# Substitutions in a minibinder against 5-hydroxyisourate hydrolase

A serine at the very end of the target chain marks this site, alongside histidines, leucines and a tyrosine. The target is 5-hydroxyisourate hydrolase from Alphaproteobacteria, and the 74-residue binder meets it with its third and fourth helices. Every structure and outcome here comes from computational prediction, not measurement.

Target sequence: MAETSKADGGRLTTHVLDTATGKPAAGLSIALYRLDGSARTHLKTVATNADGRCDAALLAGAEFRAGEYELVFAAGDYLRGQGTKLPEPAFLDSVPIRFGMAEAVHYHVPLLISPYGYSTYRGS

Starting binder: SRSFRRLMRILAAGGDADLLDEVAREFRGDPDMKDRIEDAAVMMRVNAGSPEKVERAIEYFGRQIRGYYDRMNQ

Predicted starting complex, target first:
């Protein structure tokens, strides 16, 4: 499986893991927005698959544009759907992550989520 | 492949996060595999101290990685 580099052109991917259970977060809704100053343009909304990933890259090929973006993870709806009892309002419900993509390269921006904390990082 | 066999051995032996990061570098040409391995390493670190969560992470990442590898090598 030796493959040529896939660094030609930009891609955006994500992954959601439920750190309370140690399992992937399947069926979690993710909205992607592009940010232009104070304007916020919705590009797409997808749900994670059984692996906690999206079936296709969020942005790839001609869809990719360098710029500022926001992923909004519907963590509260996911946790409630799993049977987790959350207070009202939930401590973590809608989890936005803003980030920049300065170059047309691969960006992997996962979310680790529990009812009481989250983290993100950039894949290398 | 040799890199894939090493990866699976690391997972079977308990998913040492530093070793996972090391083997991830052998997949530079496959960002999707590299992401999966690095994600696994992060989860092993986050779940350190909970053998139950570590075992679950090994199971789920092992299945994801094997499934990805099999699809790419049809």
């Amino acid at each position: 499986m030796a493959e040529t580099s896939k660094a030609d052109g930009g891609r955006l991917t994500t992954h959601v893991l439920d750190t309370a259970t140690g399992k992937p977060a399947a069926g979690l809704s993710i909205a992607l927005y592009r940010l232009d100053g104070s304007a916020r343009t919705h590009l797409k909304t997808v749900a994670t698959n059984a692996d906690g990933r999206c079936d296709a890259a969020l942005l790839a090929g001609a869809e990719f544009r360098a710029g500022e973006y926001e992923l909004v993870f519907a963590a509260g709806d996911y946790l409630r759907g799993q049977g987790t009892k959350l207070p009202e309002p939930a401590f973590l419900d809608s989890v936005p992550i803003r980030f920049g993509m300065a170059e047309a390269v691969h960006y992997h921006v996962p979310l680790l989520i529990s009812p009481y904390g989250y983290s993100t990082y950039r894949g290398s | 492949s040799r890199s894939f066999r090493r990866l699976m051995r690391i997972l079977a032996a308990g998913g040492d996060a530093d070793l996972l990061d090391e083997v991830a570098r052998e997949f530079r040409g496959d960002p999707d595999m590299k992401d999966r391995i690095e994600d696994a390493a992060v989860m092993m670190r986050v779940n350190a101290g909970s053998p139950e969560k570590v075992e679950r992470a090994i199971e789920y990442f092992g299945r994801q990685i094997r499934g990805y590898y099999d699809r790419m090598n049809q």

Each variant is made from the best design so far, and its substitutions carry forward only where stated.

1. The substitution is V to L at position 42, where valine rests against target Y121. True or false: this variant and the starting design bind about equally? Prediction: false; the variant binds worse. Leucine reaches target L112 as well as Y121, but its extra bulk may fit poorly.

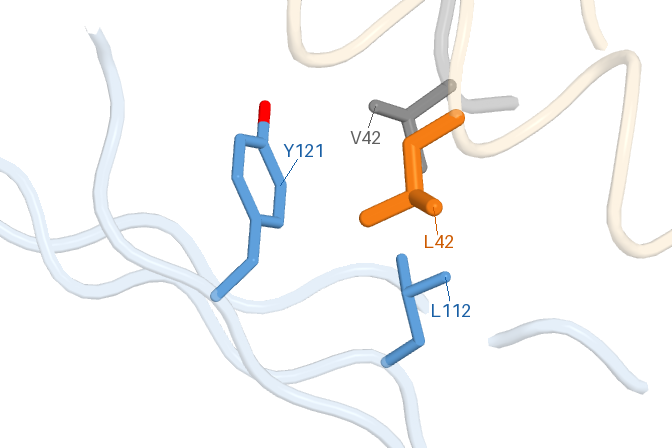
V to L at position 42, with the old side chain gray, the new one orange and target L112 and Y121 blue. Dashes in these pictures mark polar contacts in a single prediction; the text counts only contacts that most of the models share.

2. This variant combines K to Y at position 53 with Q to W at position 64. The lysine touches target T19 and A20; the glutamine hydrogen-bonds to target R53 and the D51 backbone. Does affinity improve? Prediction: no, it drops sharply. No reliable bound arrangement emerges, and neither substitution can be blamed separately.

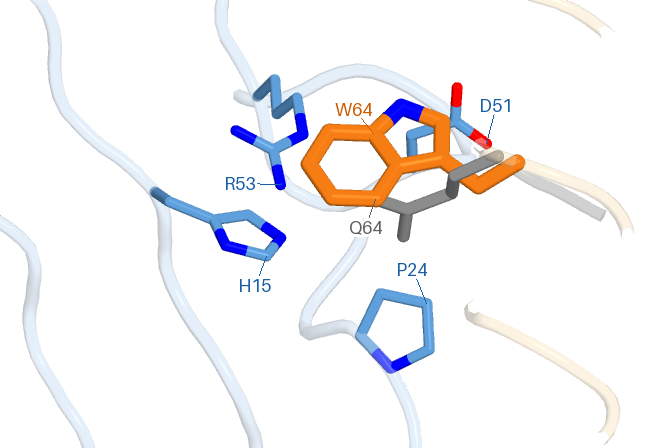
Q to W at position 64, overlaid on the earlier pose near target H15, P24, D51 and R53.

3. M to K at position 43 replaces a methionine nestled against target L17, T19, G22 and L112. How does this compare with the best design so far? Prediction: it probably does far worse. Its placement becomes uncertain, suggesting that this largely nonpolar patch tolerates a positive charge poorly.

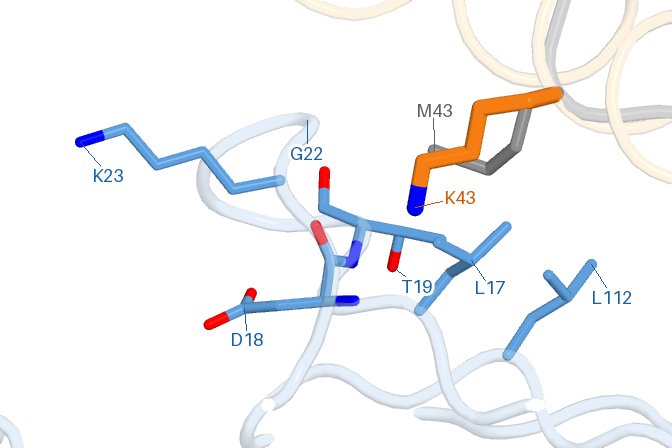
M to K at position 43, overlaid on the earlier pose near target L17, T19, G22 and L112.

4. D to S at position 39 replaces an aspartate that hydrogen-bonds to target H15, H108 and Y121 and forms a salt bridge with target R53. Would binding be better or worse? Prediction: much worse. No dependable pose results. Short, neutral serine probably cannot reproduce the carboxylate's network of bonds.

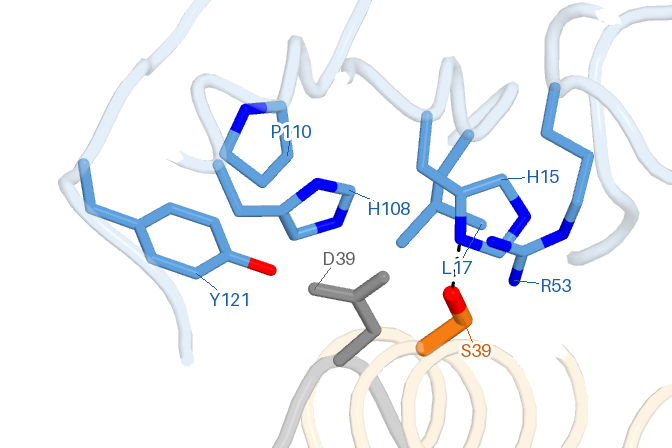
D to S at position 39, with target H15, R53, H108 and Y121.

5. G to T at position 29 changes a loop residue that grazes target S5 and K6. True or false: binding stays about equal? Prediction: true. Threonine only brushes target K6, so the position seems peripheral.

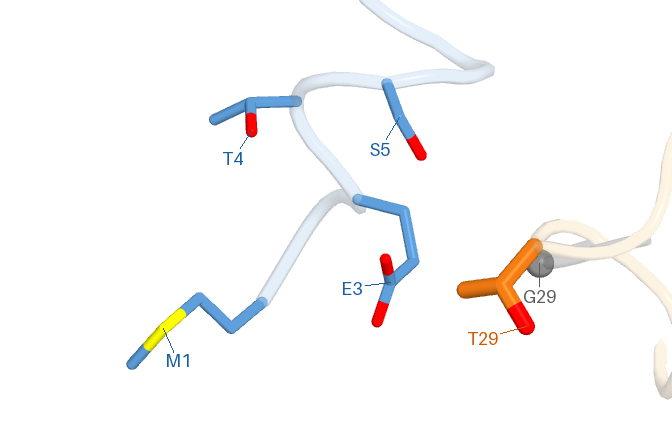
G to T at position 29, with target M1, E3, T4 and S5.

6. G to S at position 29 replaces the same lightly touching glycine. Does affinity improve? Prediction: no, it holds steady. Serine makes no lasting target contact, and shifts elsewhere, including around binder Y60, have little apparent net effect.

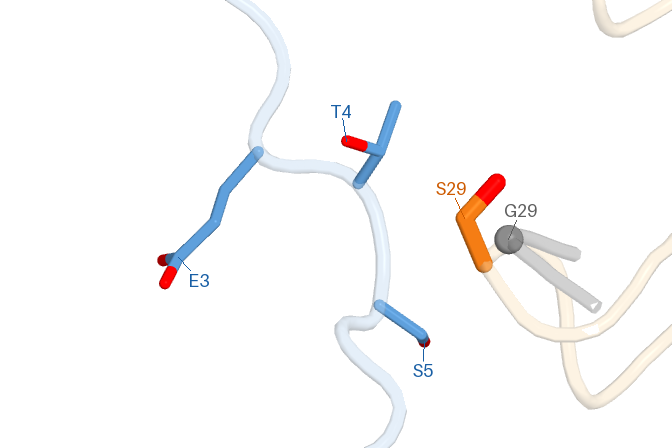
G to S at position 29, with target E3, T4 and S5.

7. R to S at position 36 comes with N to I at position 73. The arginine lies against target R53 despite their shared charge; the asparagine has no consistent contact. How does the variant compare? Prediction: it probably underperforms. Serine scarcely reaches target R53, isoleucine stays off the interface, and binder K34 loses its bonds to target S124. Lost arginine packing may matter, though neither substitution is tested alone.

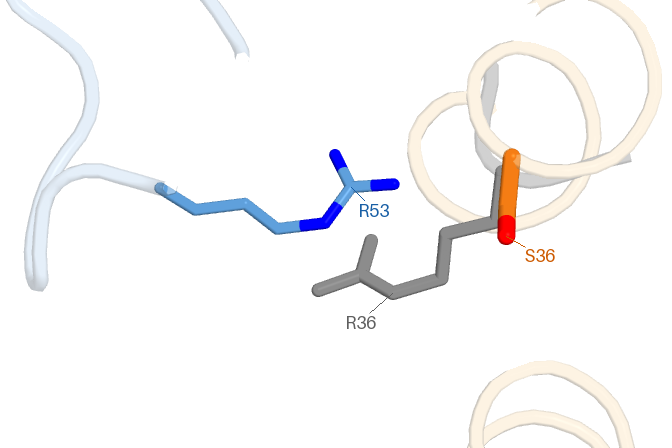
R to S at position 36, with target R53.

8. K to L at position 53 accompanies I to F at position 65. The lysine bonds to the target's T19 backbone and rests on its A20; the isoleucine has no stable target partner. Would binding be better or worse? Prediction: worse. Leucine only skims the target's T19 to G22 stretch, and phenylalanine gains no partner. The missing hydrogen bond could contribute, as could added bulk within the binder.

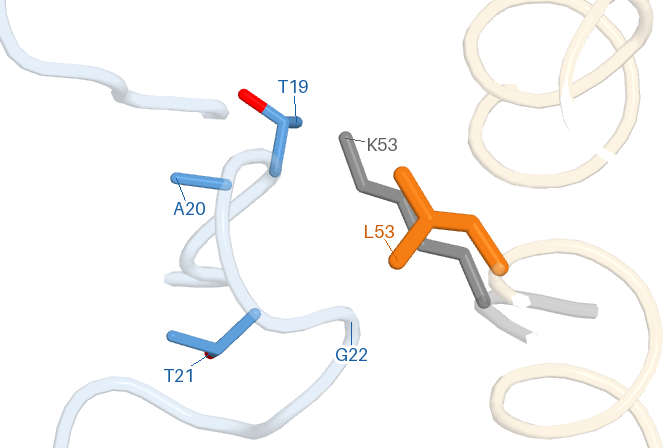
K to L at position 53, with target T19 through G22.

9. K to H at position 53 alone replaces that lysine beside target T19 and A20. True or false: binding stays about equal? Prediction: false; it is far worse. Histidine bonds to the target's A20 backbone and lies along A20, T21 and G22. Binder K34 and M43 lose contact with target S124 and T19 respectively, but the contacts do not readily explain so large a drop.

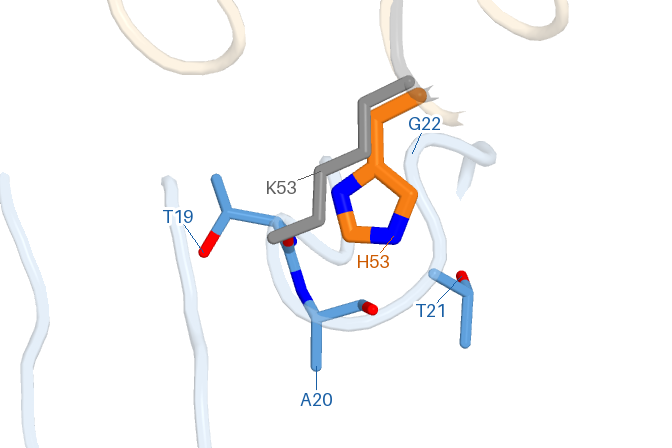
K to H at position 53, with target T19 through G22.

10. E to D at position 38 joins M to E at position 43. The original glutamate bonds to target S124, and the methionine covers the patch around target L17. Does affinity improve? Prediction: no, it is steady. Binder D38 keeps a bond to the S124 backbone, and E43 still rests on L17. Methionine thus appears replaceable, at least in this pairing.

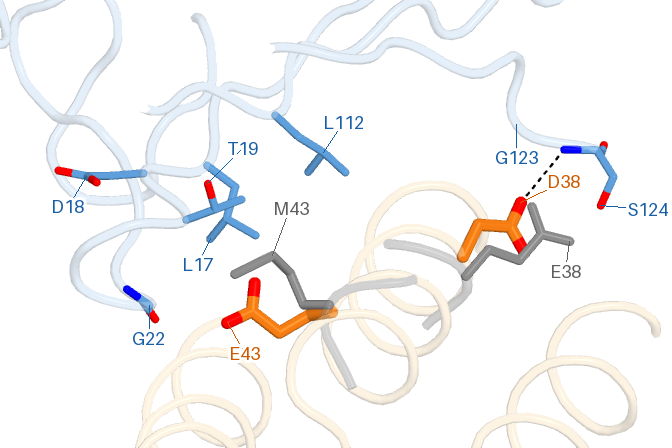
E to D at position 38 and M to E at position 43, with target L17, T19, L112 and S124.

11. K to L at position 53 now accompanies Q to E at position 64. The lysine contacts target T19 and A20, the glutamine target D51 and R53. How does the variant compare? Prediction: it probably matches the best design so far. Leucine again makes only glancing contact, while glutamate forms a salt bridge with target R53 despite nearby D51. That attraction may offset losing the lysine.

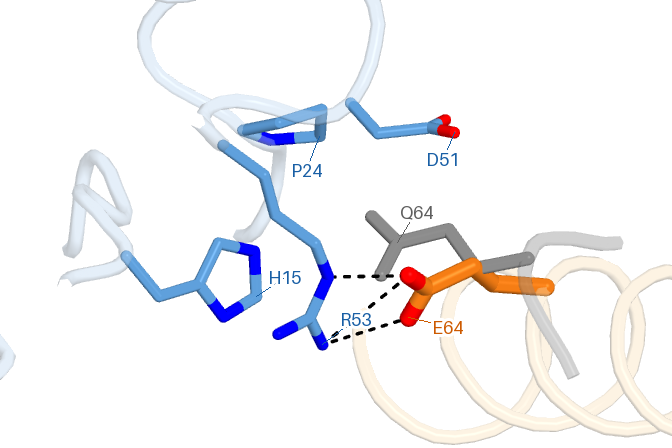
Q to E at position 64, with target H15, P24, D51 and R53.

12. D to K at position 39 comes with Q to H at position 64. The aspartate bonds to target H15, H108 and Y121, and both old residues engage target R53. Would binding be better or worse? Prediction: far worse. The binder cannot be placed reliably. Reversing the charge beside target R53 is a plausible cause, though histidine may contribute.

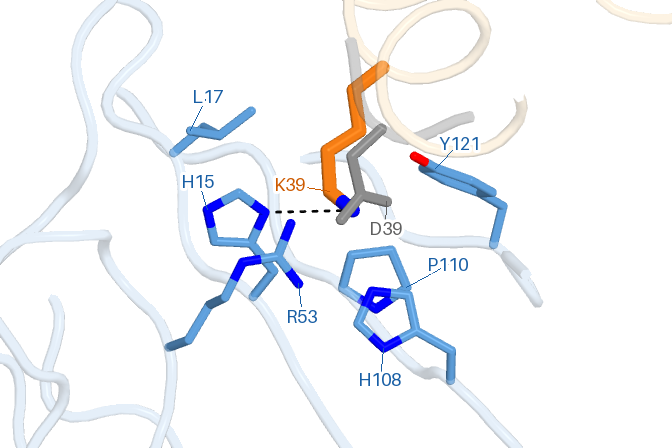
D to K at position 39, with target H15, R53, H108 and Y121.

13. N to V at position 47 joins Q to D at position 64. The asparagine grazes target T19 and G22; the glutamine bonds to target D51 and R53. True or false: binding stays about equal? Prediction: false; it is far better, and both substitutions carry forward. Valine brushes target T19, while D64 forms a salt bridge with target R53 as binder D39 gives up its own. Binder A57 gains a backbone hydrogen bond with target G22, Y60 bonds to target H15, and V46 meets target L112. The helices may sit more snugly, but the credit cannot be divided between the substitutions.

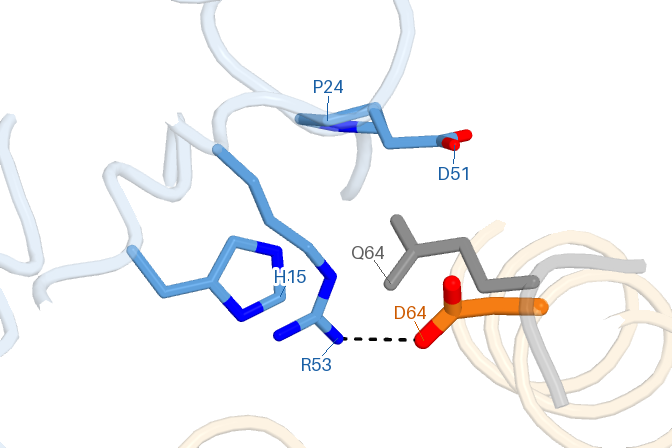
Q to D at position 64, with target H15, P24, D51 and R53.

14. V to A at position 42 replaces a valine that now touches target L112 and Y121. Does affinity improve? Prediction: yes, and alanine carries forward. It keeps both contacts, although binder V46 leaves target L112 and E38 loses a bond to target S124. Given leucine's result, space here appears tight.

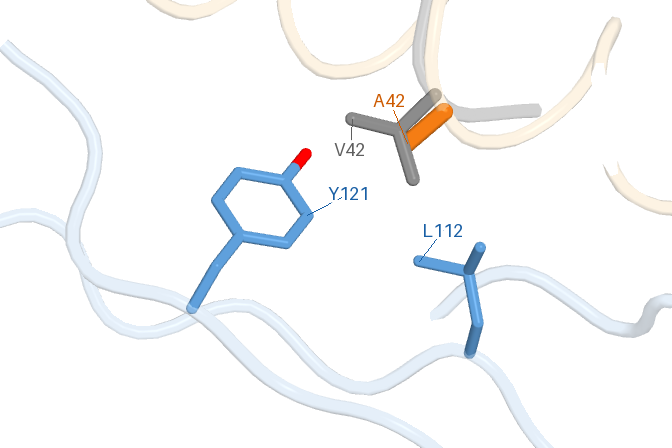
V to A at position 42, with target L112 and Y121.

15. D to L at position 35 accompanies K to Q at position 53. The aspartate bonds to target H106 and rests on H108; the lysine now bonds to the target's A20 backbone. How does the variant compare? Prediction: it probably underperforms the best design so far. Glutamine keeps the backbone bond, while leucine touches target H108 and G123 but cannot bond to H106. That loss may matter, as may removing lysine's charge.

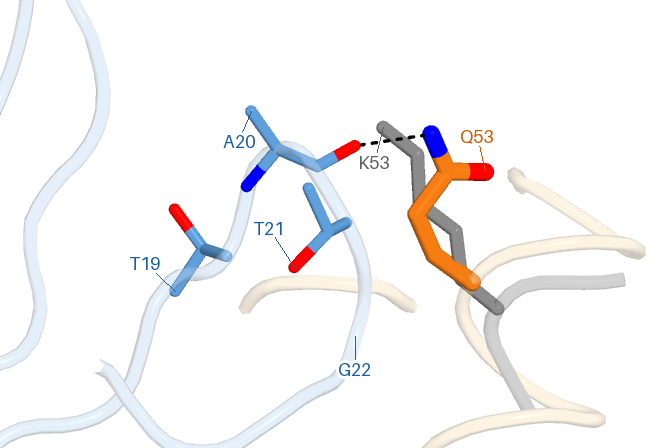
K to Q at position 53, with target T19 through G22.

16. D to P at position 39 comes with D to N at position 64. The first aspartate bonds to target H15, H108 and Y121; the second pairs with target R53. Would binding be better or worse? Prediction: much worse. The binder shifts, leaving proline against target H15 and L17 and asparagine without a lasting partner. Lost polar bonds and proline's tendency to distort helices could both be responsible.

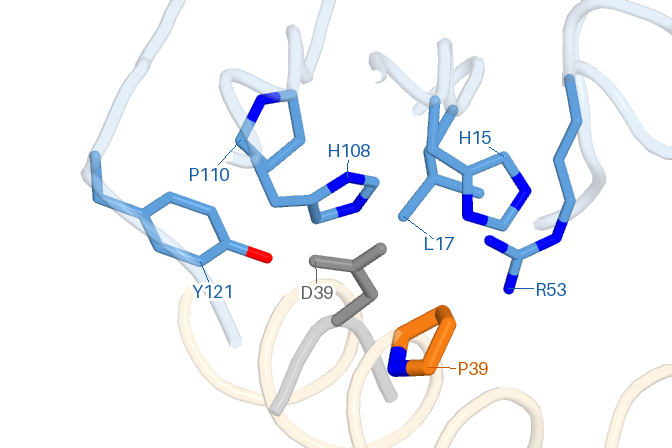
D to P at position 39, with target H15, L17, H108 and Y121.

17. Y to W at position 69 changes a fourth-helix residue with no consistent target contact. True or false: binding stays about equal? Prediction: true. Tryptophan also stays off the interface, which probably explains the indifference.

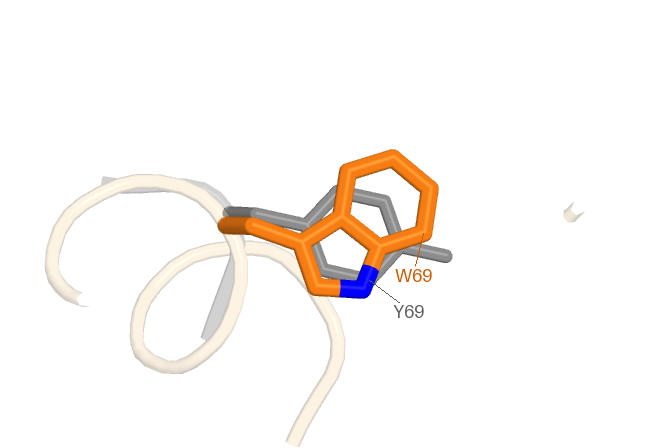
Y to W at position 69, with no target residue close enough to show.

The best design overall carries V to A at position 42, N to V at position 47 and Q to D at position 64. It is predicted to bind far better than the start, with a confidently modelled interface.

Final binder: SRSFRRLMRILAAGGDADLLDEVAREFRGDPDMKDRIEDAAAMMRVVAGSPEKVERAIEYFGRDIRGYYDRMNQ

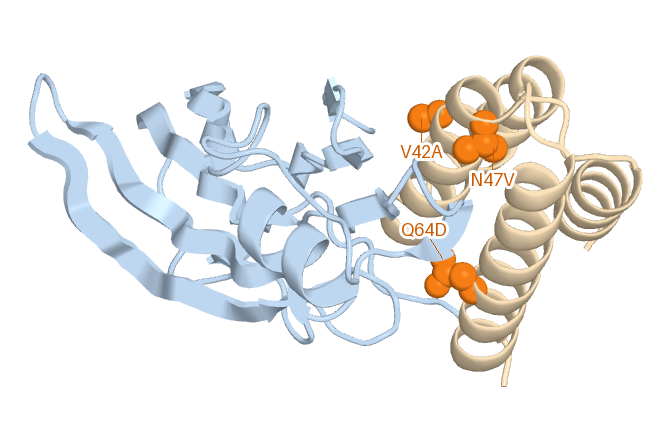
The final complex, with the target pale blue, the binder pale orange and side chains differing from the start as orange spheres.

What does this target want? On the third helix, the predictions favor aspartate at position 39, bonding to target H15, H108 and Y121, and small alanine at 42, against target L112 and Y121. Methionine at 43 suits the patch around target L17, though glutamate is tolerated in one pairing. Binder D35 and R36 seem worth keeping, on evidence from paired substitutions only.

On the fourth helix, they favor lysine at 53, bonding to the target loop's backbone, and aspartate at 64, facing target R53, a benefit seen together with valine at 47 on the third helix. Positions 29 and 69 appear to offer little. The predictions argue against replacing binder D39, enlarging position 42, or placing lysine at 43 or histidine at 53.